# Nanobody substitutions against a Spirochaetota DUF1667 protein

The target was a DUF1667 domain-containing protein from Spirochaetota, and the binder a nanobody (VHH). Structures and binding outcomes alike were in silico predictions from a model of the interface, not measurements.

Target sequence: MSEMICITCPLGCHLSIQRISETEISVTGNRCSRGETYAKEELLFPKRVVTTTCRAVGLPAGAQAASLYAPRRVPVRTADAFPKEKIPELLKLAANLEVTLPVRRGEVLVRDALGTGIDLVATRTISCGEPS

Starting design: EVQLVESGGGLVQPGGSLRLSCAASDYTSSYYYMGWYRQAPGKGREFVAAIYIGDVTTYADSVKGRFTISRDNSKNTVYLQMNSLRAEDTAVYYCAAEDNYNRYDRYWGQGTQVTVSS

Numbering ran sequentially along each chain, without an antibody scheme. In the starting design, CDR1 residue Y32 lay against target L97 and V110. From CDR2, Y52, I53, V56 and T58 covered target E89, K92, L93, N96, L97 and L114. In CDR3, binder E98 and R103 formed salt bridges with target R111 and E107, respectively. Each round was built on the best design so far, called the reference.

## Round 1

Where Y to V at position 32 and Y to M at position 52 were made, predicted affinity slipped. Binder Y32 had rested on target L97 and V110, while Y52 had met L93 and L114 and hydrogen-bonded to the L114 backbone. The variant could not be placed reliably, so the cost of losing these rings was only an inference.

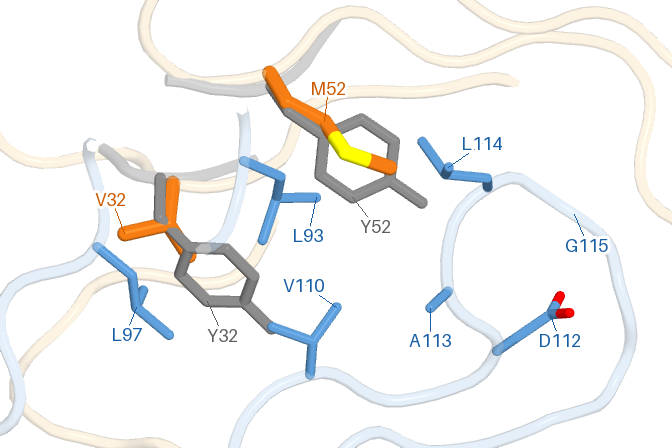
Y to M at position 52 and Y to V at position 32 (old side chains gray, new orange), with target L93, L97, V110 and L114 in blue. These views use one predicted model apiece and draw its polar contacts as dashes; the description keeps to bonds found in a majority of the models.

## Round 2

Introduced together, V to Q at position 56 and R to P at position 103 compromised modelled affinity. Binder V56 had lain against target E89, K92 and L93, and R103 had bonded to E107 and the T100 backbone. No dependable pose emerged, but proline could not have supplied that salt bridge.

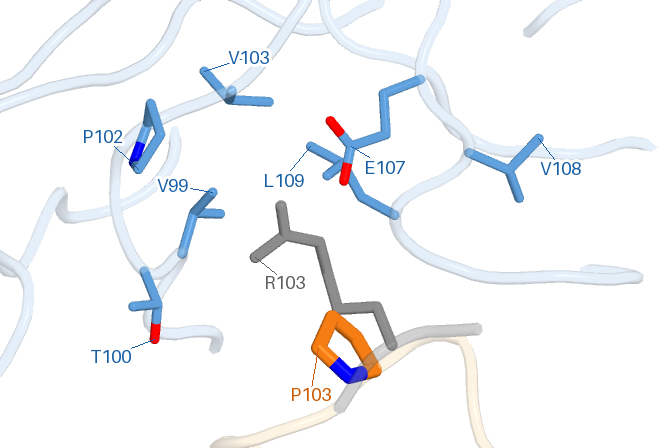
R to P at position 103, laid onto the earlier pose, near target T100, E107 and L109.

## Round 3

For predicted binding, V to R at position 56 with Y to Q at position 104 was harmful. Binder Y104 had hydrogen-bonded to target E107, and replacing V56 may have brought a positive charge beside target K92. The new contacts remained uncertain.

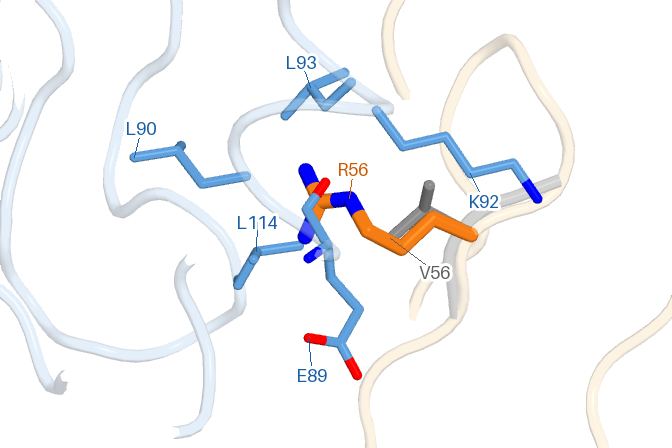
V to R at position 56, overlaid on the earlier pose, near target E89, K92 and L93.

## Round 4

Our model estimated that Y to F at position 52 and R to K at position 103 diminished binding. Phenylalanine lacked the hydroxyl that probably bonded to target L114, and lysine offered fewer hydrogen-bond donors for target T100 and E107. Without a trustworthy pose, both explanations stayed tentative.

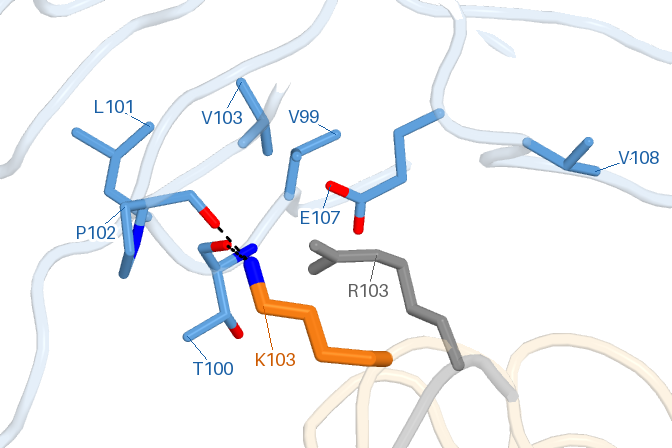
R to K at position 103, beside target T100 and E107.

## Round 5

With T to I at position 28 and I to V at position 53, computed affinity climbed. Position 28 had no lasting target contact before or after. The smaller V53 still met target N96 and L97, and binder R103 gained packing against target E107. The binder may have settled more closely, though neither substitution was tested alone. Both entered the reference.

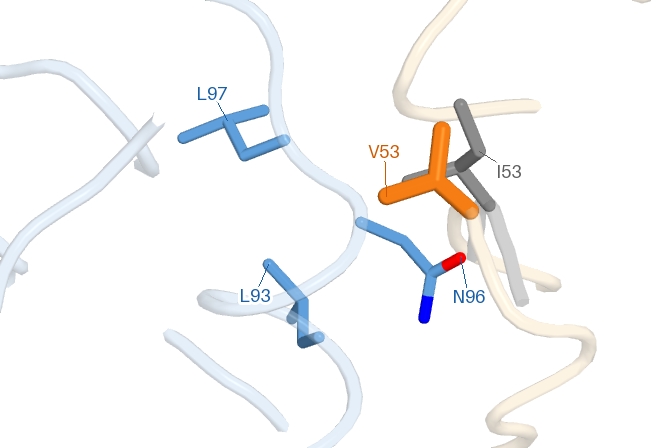
I to V at position 53, beside target L93, N96 and L97.

## Round 6

Introducing T to L at position 58 and Y to N at position 101 improved predicted affinity. Binder L58 gave up threonine's hydrogen bond to the target L114 backbone but still packed against that residue. Binder N101 hydrogen-bonded to target T100, where tyrosine had only rested. Either the nonpolar pairing or the polar one could have helped, and both substitutions were carried forward.

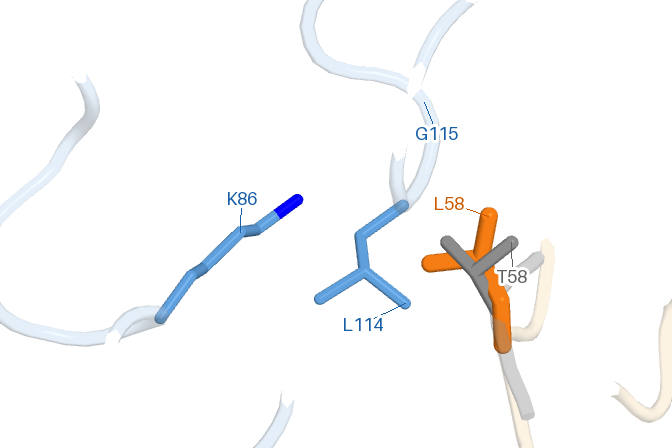
T to L at position 58, beside target K86, L114 and G115.

## Round 7

For modelled binding, N to Y at position 101 with D to P at position 105 was very harmful. The reversion removed the asparagine bonded to target T100. Binder D105 had no persistent target contact, but proline might have distorted CDR3. The model found no convincing placement.

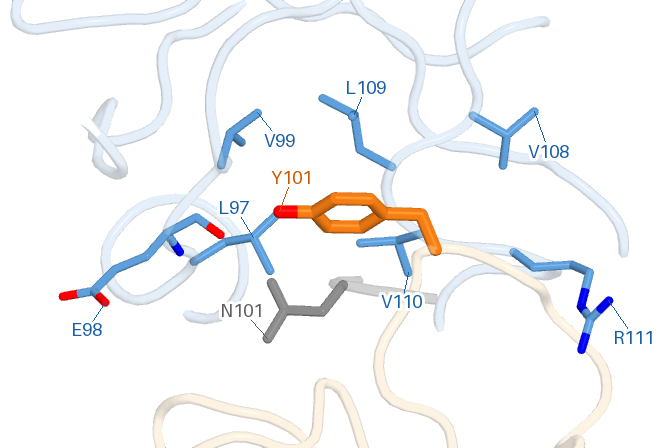
N to Y at position 101, superimposed on the earlier pose, near target E98, V99 and L109.

## Round 8

Our model estimated that D to S at position 99 and Y to L at position 104 boosted binding. Binder Y104, by then against target V108, had hydrogen-bonded to its backbone. L104 lost that bond but packed against V108 and R111, and bonded to R111 through its own backbone. Binder Y32 gained a bond to the R111 backbone, and binder R106 no longer sat near that like charge. Position 99 made no stable contact either way. A better fit around target R111 seemed plausible, and both substitutions joined the reference.

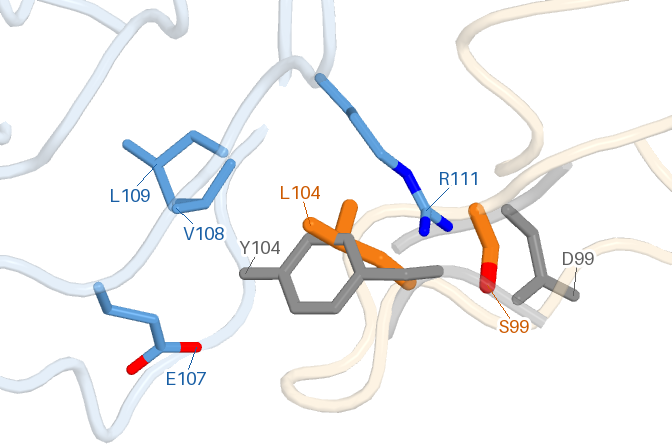
Y to L at position 104 and D to S at position 99, with target V108, L109 and R111.

## Round 9

Where V to I at position 56 and E to W at position 98 were made, predicted affinity fell sharply. Tryptophan could not replace binder E98's salt bridge to target R111, and isoleucine added bulk where valine had met the target helix. No reliable pose was available to distinguish these effects.

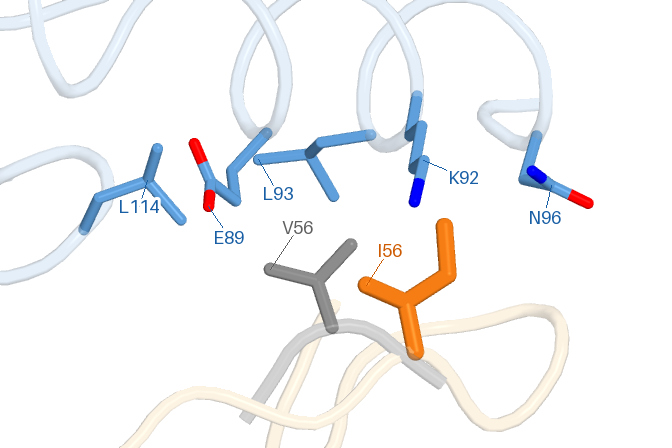
V to I at position 56, beside target E89, K92 and L93.

## Round 10

Introduced into the reference, L to T at position 58 and E to W at position 98 severely compromised computed affinity. The pose was unresolved. Threonine had served beside target L114 in earlier designs, so suspicion fell more on replacing the partner of target R111 with a large neutral ring.

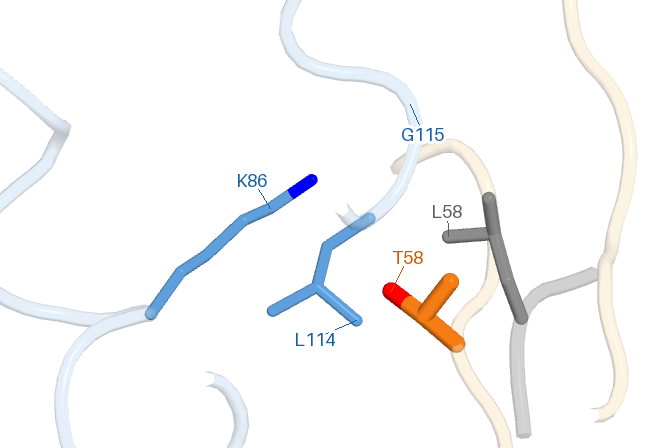
L to T at position 58, beside target K86, L114 and G115.

## Round 11

For predicted binding, Y to T at position 32 with V to L at position 56 was highly damaging. Threonine was probably too short to cover target L97 and V110 and reach the R111 backbone as Y32 had. Leucine may also have fitted the target helix poorly, though the variant's position was unclear.

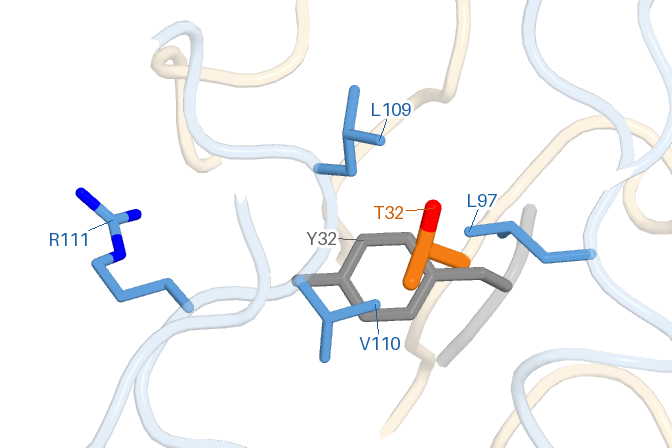
Y to T at position 32, beside target L97, V110 and R111.

## Round 12

Our model estimated that N to L at position 100 and L to A at position 104 weakened binding. Binder L100 added contacts with target L97 and V99 but lost asparagine's bond to the target E98 backbone. A104 kept its backbone bond to target R111 while losing the packing against V108 and R111. Binder G54 gained a backbone bond to target K92, but V53 and V56 left target L93. The losses apparently outweighed the gains.

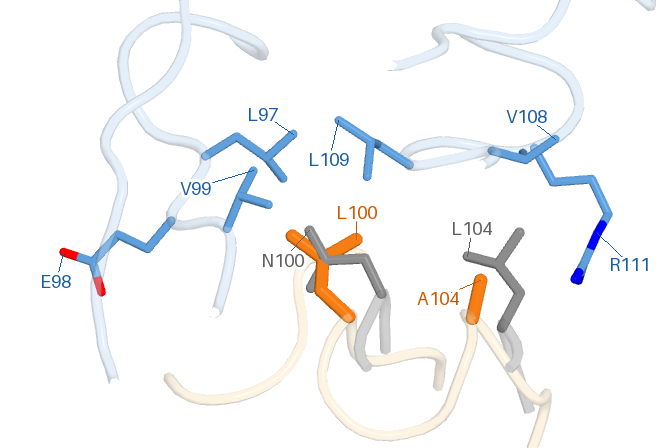
N to L at position 100 and L to A at position 104, with target L97, E98, V99, V108 and R111.

## Round 13

With V to I at position 53 and V to L at position 56, modelled affinity dropped steeply. In the reference, V53 reached target L93 as well as N96 and L97, whereas I53 missed L93. Binder L56 kept valine's partners. Crowding against the helix was possible, but the contacts did not explain so large a loss.

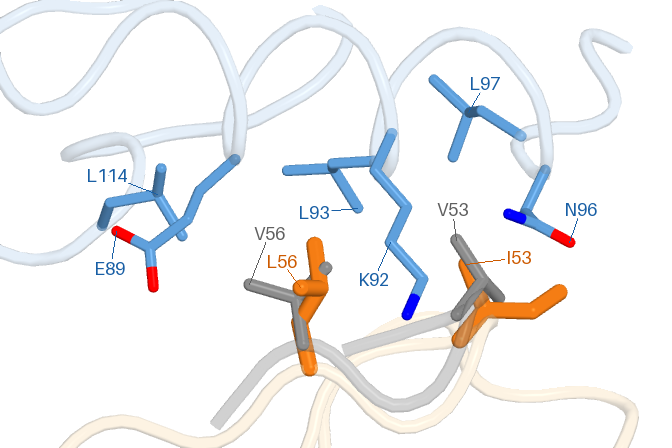
V to L at position 56 and V to I at position 53, with target E89, K92, L93, N96 and L97.

## Round 14

Introducing Y to D at position 52 and V to M at position 53 gave a far lower predicted affinity. Aspartate would have put a charge by nonpolar target L93 and L114, and methionine a longer chain by N96 and L97. Either could have been at fault, and no credible complex emerged.

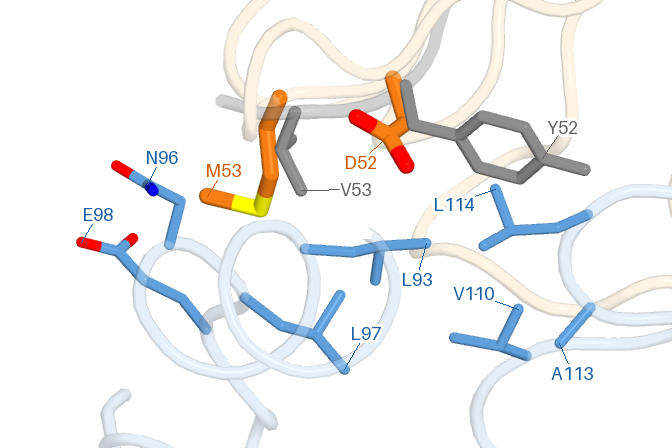
Y to D at position 52 and V to M at position 53, laid onto the earlier pose, near target L93, N96, L97 and L114.

## Round 15

For computed binding, G to K at position 54 with L to V at position 104 was very harmful. Binder G54 had just grazed target K92 and N96, so lysine risked crowding and repulsion. Valine may have fallen short of target V108 and R111. The geometry was too uncertain to check either idea.

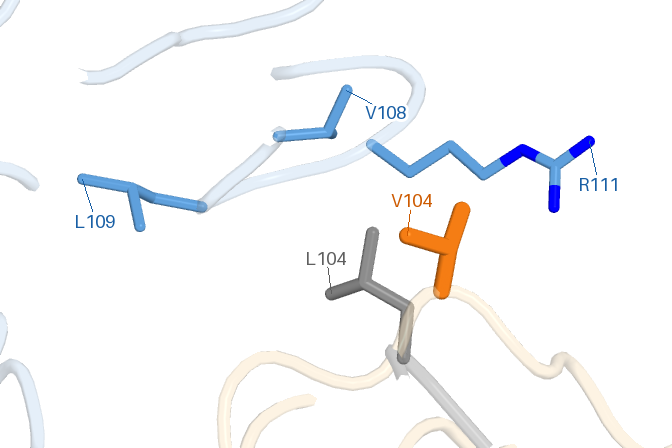
L to V at position 104, beside target V108, L109 and R111.

## Round 16

Our model estimated that L to T at position 58 and E to D at position 98 diminished binding. Binder T58 only brushed target L114, and D98 lost the salt bridge to target R111, suggesting that reach mattered as well as charge. Aspartate still cost less than tryptophan had alongside the same threonine in round 10.

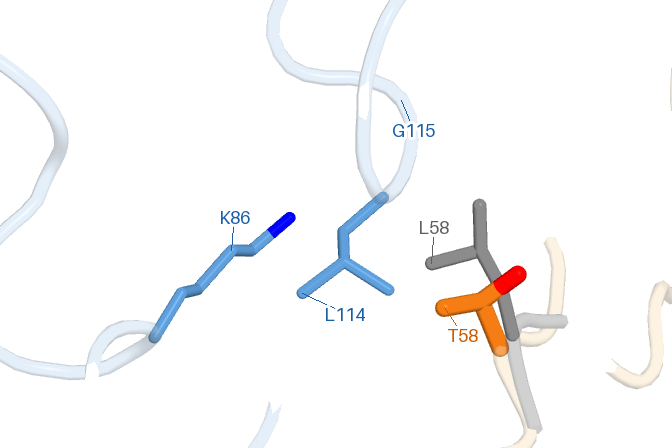
L to T at position 58, with target K86, L114 and G115.

## Round 17

Where V to I at position 56 and E to I at position 98 were made, predicted affinity plunged. As in round 9, the binder lost its acidic partner for target R111 and gained bulk facing the helix. No firm pose was found, and the two effects could not be separated.

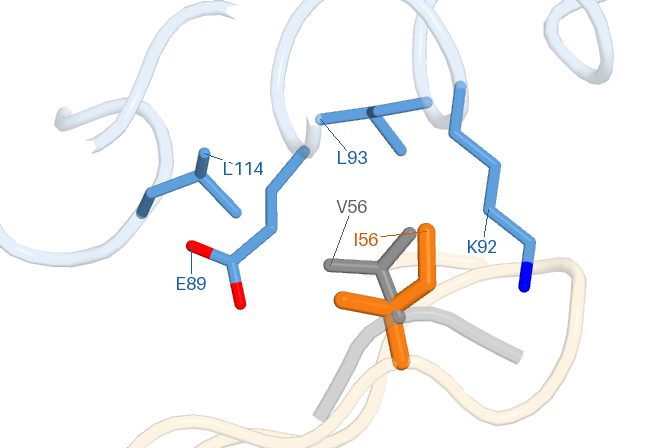
V to I at position 56, with target E89, K92 and L93.

## Final design and target preferences

The best design came from round 8. It carried I28, V53, L58, S99, N101 and L104, and was predicted to bind far better than the start, with moderate confidence in its interface.

Final design: EVQLVESGGGLVQPGGSLRLSCAASDYISSYYYMGWYRQAPGKGREFVAAIYVGDVTLYADSVKGRFTISRDNSKNTVYLQMNSLRAEDTAVYYCAAESNNNRLDRYWGQGTQVTVSS

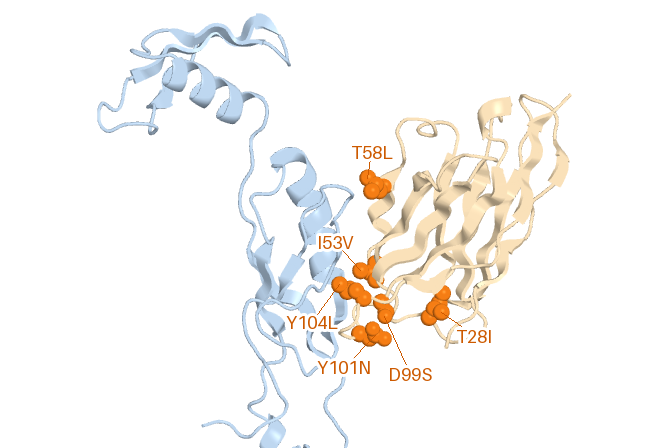
The final complex, with the target pale blue, the binder pale orange and side chains changed from the start as orange spheres.

Because substitutions came in pairs, single-position preferences remained inferences. The predictions favored tyrosines at binder positions 32 and 52, covering target L93, L97, V110 and L114 while bonding to the target backbone. They favored compact valines at 53 and 56 against the helix, and leucine at 58 against target L114. In CDR3, they favored glutamate at 98 to reach target R111, hydrogen-bonding asparagines at 100 and 101, and leucine at 104 against target V108 and R111.

The predictions argued against replacing either tyrosine, enlarging binder positions 53, 54 or 56, shortening or removing the acid at 98, shrinking L104, or putting proline at 103 or 105.